User: The target is the Ureaplasma UPF0122 protein UU142: MLNKNKRWYLIALYDIYQGLLTTKQCEYFNLHYFKDLSFSEIAELKEISKSAISDCLNKVCDQLLKYEQALLIYEKNKKRNDLYTLINDSELVKKLKDI

The starting nanobody is: QVQLVESGGGMVQPGGSLRLSCAASGFTIGNYFMSWVRRAPGKGPEWVSTILPFGDRKYYADSVKGRFTISRDNAKNTLYLQMNSLKPEDTALYYCARINPSSDDDDDFDHWGQGTQVTVSS

In silico complex, binder last:
């Protein structure tokens, strides 16, 4: 099991990159990370082995980390938000966030 | 220098409401996982709620779902916890905490406020 900080980070990356994952990968991620089902509970629900769930979720987590290493959207969002604090025009900030 | 200052606690009757505030300085609050954690008398810390960076995704402990709402005002650099339908078991010292997503250890939080006391009694 991942520690609590890594769990939150993976959820934030999932929020950014889930469009690059398969529907099945998203379903298993949602069951474990949002519905709080254990690997055993998901395995029973989906009638597959516990090791198949574990392998899938480990791959998803590795893919999310790889996407961020390559694309840096999480880190770039932080930099953009820091810059927005210097802008007094709330309508301009709103438009910039849509890019 | 990172600082977190909680306020808005007090004594309230069961069924009442309170809104806690956490004023952040030294960092942009919208870039961080921000949490409320509470400590009841004689007990260890209990996670209450977390709001994710960059958006409005929010998570709650089962004990507070439907009653508490975490939110953030990025323009004021302030985190909030709206607490409704308060119960005596909600009595605790409430802390605002910043999560360090890069930590490899069991300590999930790298900065805490001083806490604000919430007391729910008749």
């Amino acid at each position: 099991m991942l520690n609590k900080n890594k769990r939150w980070y993976l959820i934030a990356l999932y929020d950014i990159y889930q469009g690059l994952l398969t529907t099945k990968q998203c379903e298993y991620f949602n069951l474990h990370y949002f519905k709080d089902l254990s690997f055993s509970e998901i395995a029973e629900l989906k009638e597959i082995s516990k090791s198949a769930i574990s392998d899938c979720l480990n791959k998803v987590c590795d893919q999310l980390l790889k996407y961020e290493q390559a694309l840096l959207i999480y880190e770039k969002n932080k930099k953009r938000n820091d810059l927005y604090t210097l802008i007094n025009d709330s309508e301009l900030v709103k438009k910039l966030k849509d890019i | 220098q990172v600082q977190l200052v909680e306020s808005g606690g007090g004594m309230v009757q069961p069924g009442g409401s309170l809104r806690l505030s956490c004023a952040a300085s030294g960092f942009t609050i919208g870039n961080y996982f921000m949490s409320w954690v509470r400590r009841a008398p004689g007990k260890g810390p209990e996670w209450v709620s977390t709001i994710l960076p960059f958006g409005d995704r929010k998570y709650y402990a089962d004990s507070v779902k439907g009653r508490f709402t975490i939110s953030r005002d990025n323009a004021k650099n302030t985190l909030y916890l709206q607490m409704n339908s308060l119960k005596p078991e909600d009595t605790a010292l409430y802390y605002c905490a910043r999560i360090n997503p890069s930590s490899d250890d069991d300590d999930d939080f790298d900065h805490w406020g001083q806490g604000t006391q919430v007391t729910v009694s008749s």

Where do they meet?

Expert: On a mostly helical surface. Numbered sequentially along each chain, binder F33, W47, T50, L52, Y59 and I99 surround target W8, while binder R57 pairs with target D15. Binder T28, N31, P53 and F54 meet the target between Y74 and D82, and CDR3 reaches target K4 and N5. All structures and outcomes here are model predictions, untested by experiment. Each trial is compared with the reference, the best design so far.

User: Binder F33 in CDR1 rests against target W8, Y9 and A12, and binder S103 in CDR3 grazes target N5. Does F33D with S103T give the target a stronger predicted partner?

Expert: No, a far weaker one is predicted, with no reliable placement on the target. Putting a charge against aromatic rings is probably costly, though this trial cannot separate the two changes.

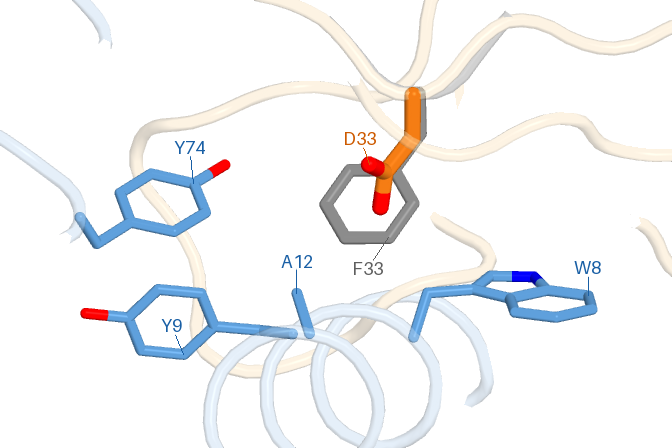
F33D overlaid on the reference pose, with the old side chain gray, the new one orange, and target W8, Y9, A12 and Y74 blue. Each close-up shows one of several predicted models, with close polar atoms joined by dashes; a bond that most other predictions lack is treated as absent in the text.

User: Is F33Y, at that same patch, predicted to bind less well than the reference?

Expert: Yes, weaker binding is predicted, and the pose is uncertain. Tyrosine adds only a hydroxyl, suggesting little tolerance here for extra polarity or bulk.

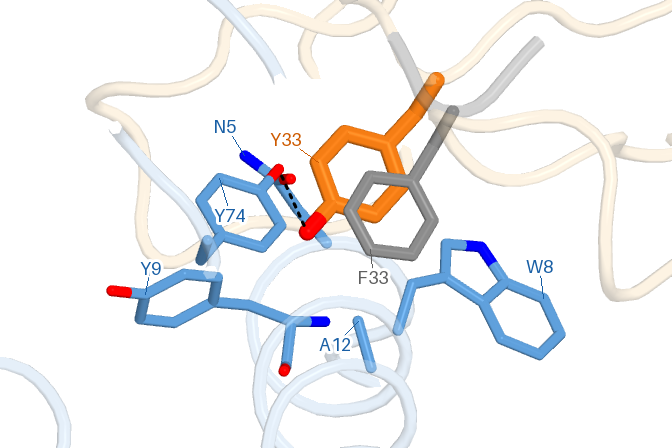
F33Y beside target N5, W8, Y9, A12 and Y74.

User: Would F33M help or hurt the interaction there?

Expert: Neither, really, in the prediction, so F33 stays. Methionine keeps target W8 and Y9 but misses A12. Elsewhere, binder I99 and D106 gain target N5 and L2 respectively, and binder R57 packs less against target D15. A nonpolar side chain apparently suffices without a ring.

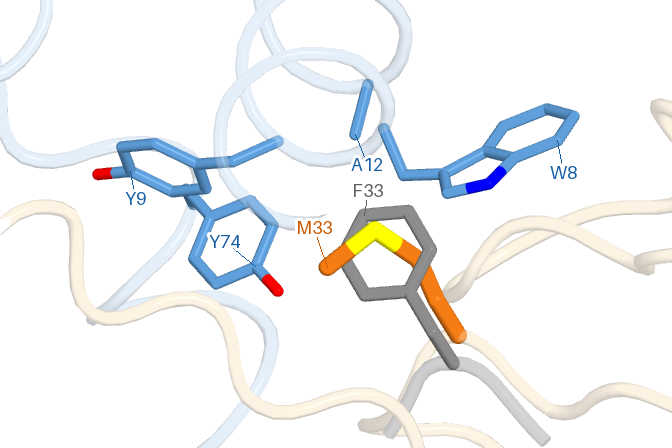
F33M beside target W8, Y9, A12 and Y74.

User: Binder N31 hydrogen-bonds to target N81, D82 and the K78 backbone, while binder I99 touches target W8. Does N31Q with I99F sacrifice predicted binding strength?

Expert: Yes, predicted strength falls sharply, and no dependable pose emerges. The longer glutamine may misalign those hydrogen bonds, or phenylalanine may crowd target W8.

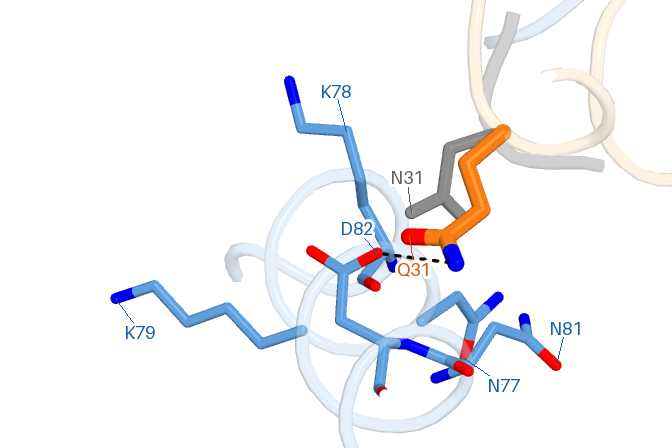
N31Q with target N77, K78, K79, N81 and D82.

User: Binder F54 in CDR2 lies against target Y74, N77 and K78. Should I expect F54H to leave binding intact, or change it?

Expert: Expect a large change for the worse. The model cannot place this variant with confidence. A smaller, more polar ring plausibly fits poorly against the target's tyrosine and the hydrocarbon stem of its lysine.

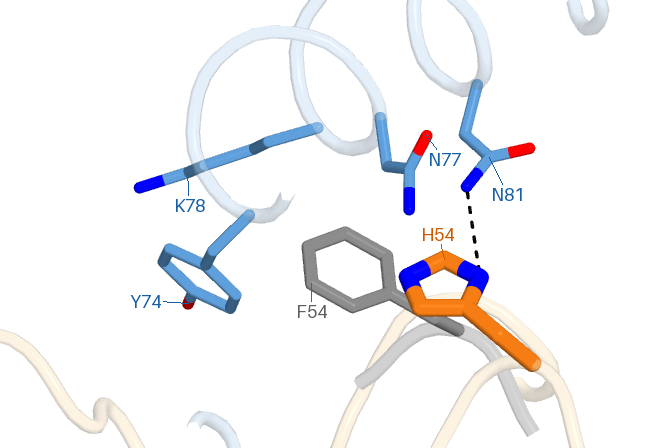
F54H with target Y74, N77, K78 and N81.

User: Returning to binder F33, against target W8, Y9 and A12, does F33E make a stronger predicted partner?

Expert: No, a much weaker one is predicted, without a trustworthy pose. With methionine tolerated and tyrosine harmful, the likely preference is for nonpolar side chains, and a negative charge suits it least.

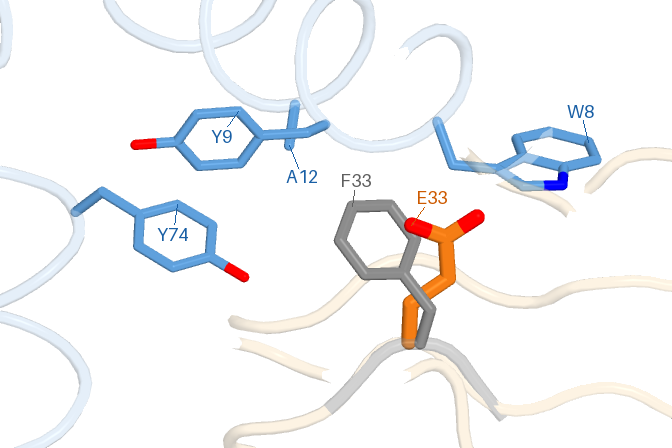
F33E overlaid on the reference pose, with target W8, Y9, A12 and Y74.

User: Binder D108 in CDR3 contacts target K4 and N5. Is weaker binding predicted for D108E?

Expert: No, comparable binding is predicted, and D108 stays. Glutamate keeps the charge but only brushes target N5, so the original packing seems dispensable.

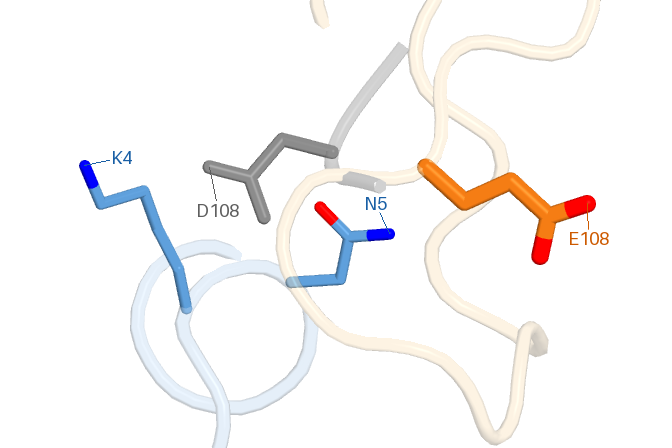
D108E with target K4 and N5.

User: Binder Y59 in CDR2 touches target W8, I11 and F34. Would Y59H help or hurt?

Expert: Neither, as modelled, so Y59 remains. Histidine retains only target F34, which suggests that the tyrosine's other contacts contribute little.

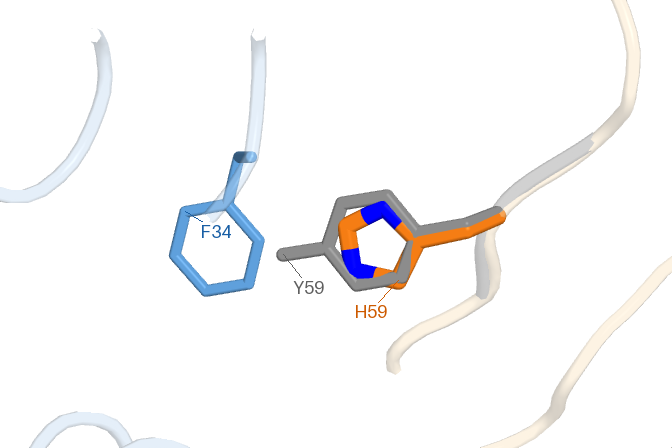
Y59H near target F34, with the earlier binder overlaid on the new pose.

User: Binder Y32 has no consistent target contact, and binder N100 just skims target N5. Does Y32L with N100F sacrifice computed strength?

Expert: Yes, computed strength drops, and the placement becomes unreliable. The contacts do not explain this; either residue might help shape its loop.

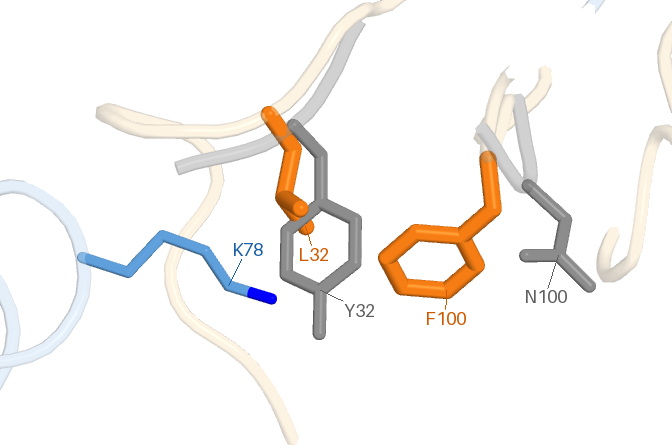
Y32L and N100F overlaid on the reference pose, with target K78.

User: Binder R57 in CDR2 forms a salt bridge with target D15, and binder D108 meets target K4 and N5. Should I expect R57F with D108Y to leave binding intact?

Expert: No, expect a change for the worse, with no clear pose. Phenylalanine cannot form the salt bridge, a plausible cost, but removing the negative charge near target K4 could also matter.

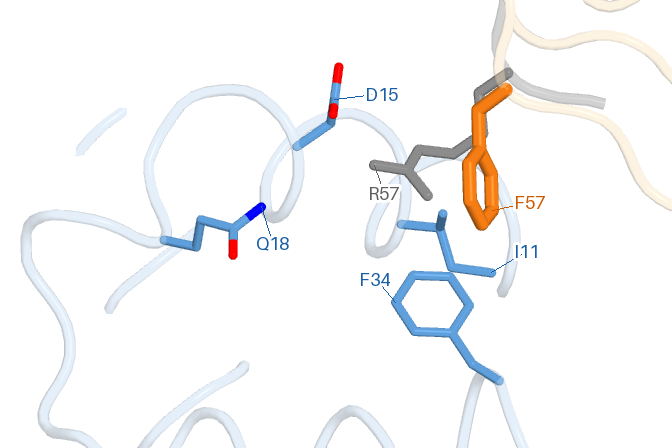
R57F with target I11, D15, Q18 and F34.

User: Binder S103 hardly reaches target N5. Does S103Y give the target a stronger predicted partner?

Expert: Yes, a stronger one is predicted, and it becomes the reference. Tyrosine settles against target K6, Y9, L10 and L65, probably burying surface that serine is too small to cover. Binder W47, R57 and I99 also gain target M1, I11 and N5 respectively, while binder F33 loses target A12 and binder Y59 loses target F34.

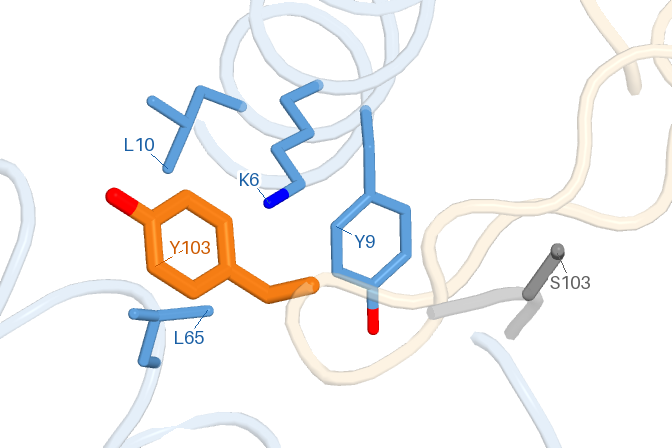
S103Y with target K6, Y9, L10 and L65, the earlier binder overlaid on the new pose.

User: Binder I99 now rests on target N5, and binder Y103 on target K6, Y9, L10 and L65. Is the variant with I99N and Y103L predicted to bind less well?

Expert: No, better binding is predicted, and both changes enter the reference. Binder N99 hydrogen-bonds to target N5, while binder L103 contacts target N5, K6 and Y9. Giving the target's amide a polar partner may help, with leucine preserving enough nonpolar cover, but neither change can be credited alone.

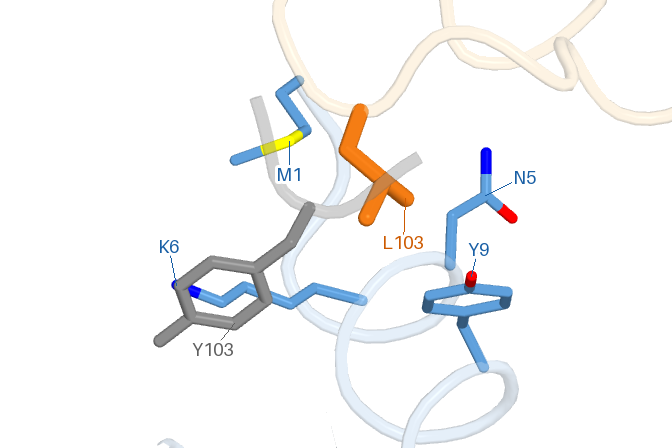
Y103L with target M1, N5, K6 and Y9, the earlier binder overlaid on the new pose.

User: In this reference, binder L52 in CDR2 touches target W8, and binder R57 lies along target I11, F34 and its salt-bridge partner D15. Would L52I with R57L help or hurt?

Expert: Hurt, and badly, the model predicts. The pose shifts: binder I52 meets target I11 and D15 instead of W8, and binder L57 touches target D15 without a salt bridge. Binder F33, W47 and P53 lose target Y9, W8 and Y74 respectively, though binder F33 and Y59 regain target A12 and F34. The lost charge pair or isoleucine's branching near the backbone could be responsible.

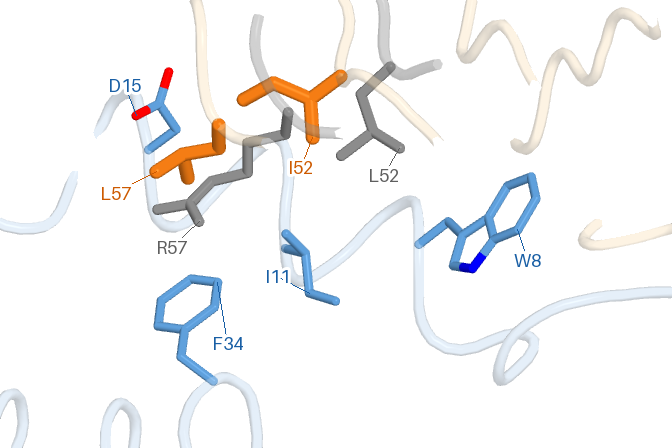
L52I and R57L with target W8, I11, D15 and F34.

User: Starting from those same reference contacts, does L52P with R57E sacrifice predicted strength?

Expert: Yes, a great deal of predicted strength is lost, and the binder has no convincing placement. Glutamate may repel target D15, and proline may distort CDR2.

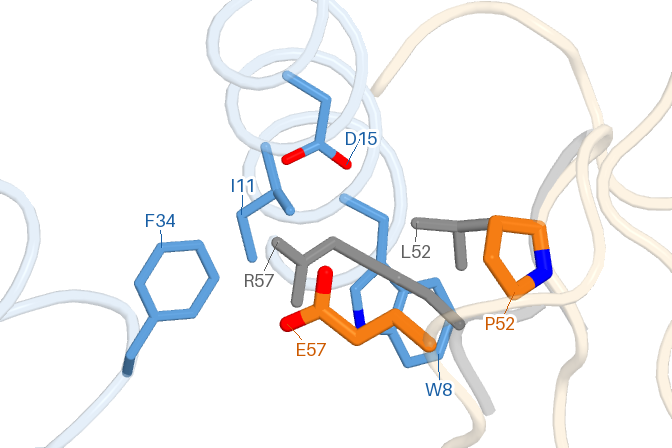
L52P and R57E overlaid on the reference pose, with target W8, I11, D15 and F34.

User: Should I expect L52F alone, replacing the leucine against target W8, to leave binding intact or change it?

Expert: Expect a change for the better, and this becomes the reference. Binder F52 keeps target W8 and adds I11 and A12. Binder R57 packs less against target D15 but holds the salt bridge. The broader ring probably fills this nonpolar stretch of helix more fully.

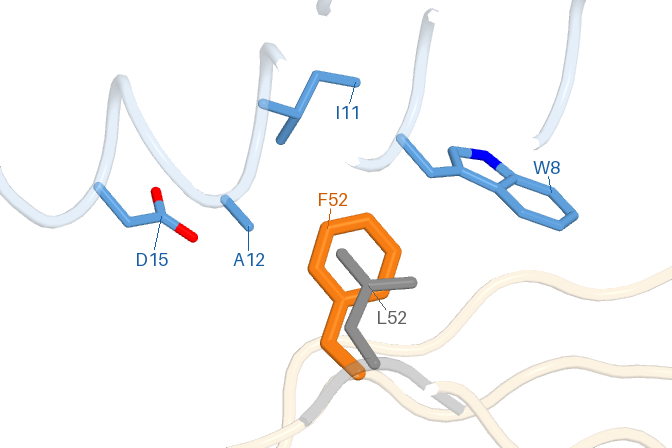
L52F with target W8, I11, A12 and D15.

User: With binder F52 on target W8, I11 and A12, does F52W make a stronger predicted partner?

Expert: No, a weaker one is predicted, so F52 stays. The binder repositions, and its tryptophan meets target D15 and F34 instead. Binder W47 and T50 lose target W8, which binder N99 picks up, and binder F33 trades target Y9 for I11 and A12. Tryptophan seems too large for the space phenylalanine fills.

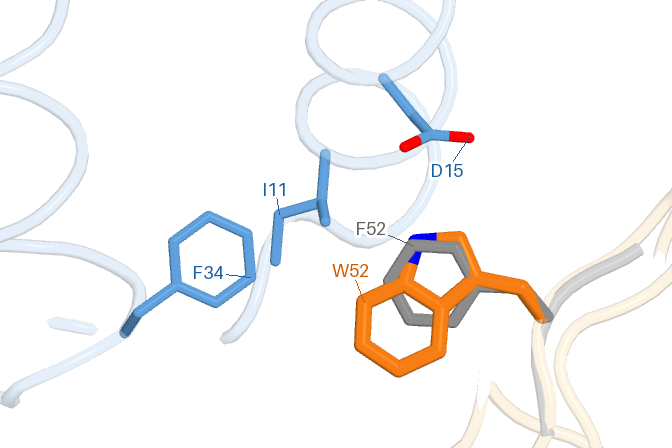
F52W with target I11, D15 and F34, the earlier binder overlaid on the new pose.

User: Which design ranks highest overall?

Expert: The one carrying L52F, I99N and S103L relative to the start. It has a confidently modelled interface and is predicted to bind far better than the starting nanobody.

Its sequence is: QVQLVESGGGMVQPGGSLRLSCAASGFTIGNYFMSWVRRAPGKGPEWVSTIFPFGDRKYYADSVKGRFTISRDNAKNTLYLQMNSLKPEDTALYYCARNNPSLDDDDDFDHWGQGTQVTVSS

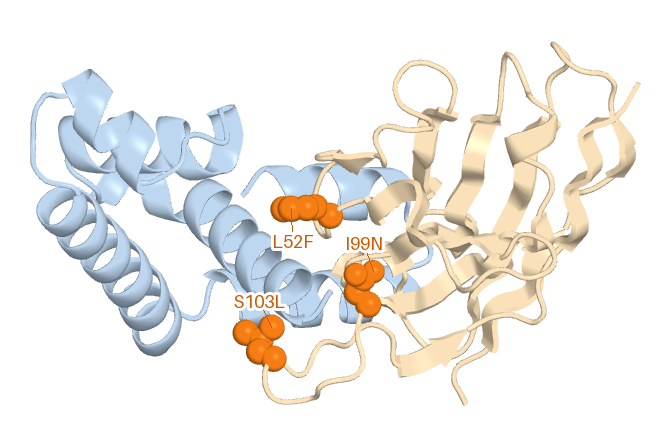
The whole final complex, with the target pale blue, the binder pale orange and the side chains that differ from the start as orange spheres.

User: What does this target want from a binder?

Expert: The predictions favor nonpolar cover on the helix bearing target W8, supported by binder W47 and T50. That means phenylalanine at binder position 52, phenylalanine or methionine at 33, and leucine or tyrosine at 103 to reach target K6 and Y9. Binder P53 and F54 cover target Y74.

Around that core, the favored design has matched polar partners: binder R57 for target D15, binder N99 for target N5, and binder T28 and N31 for target N81 and D82. No trial isolates their individual worth. Binder positions 59 and 108 tolerate histidine and glutamate respectively.

The predictions argue against an acidic residue or tyrosine at binder position 33, histidine at 54 and tryptophan at 52. Replacing binder R57 also looks risky, since every paired change that removes it lowers predicted binding.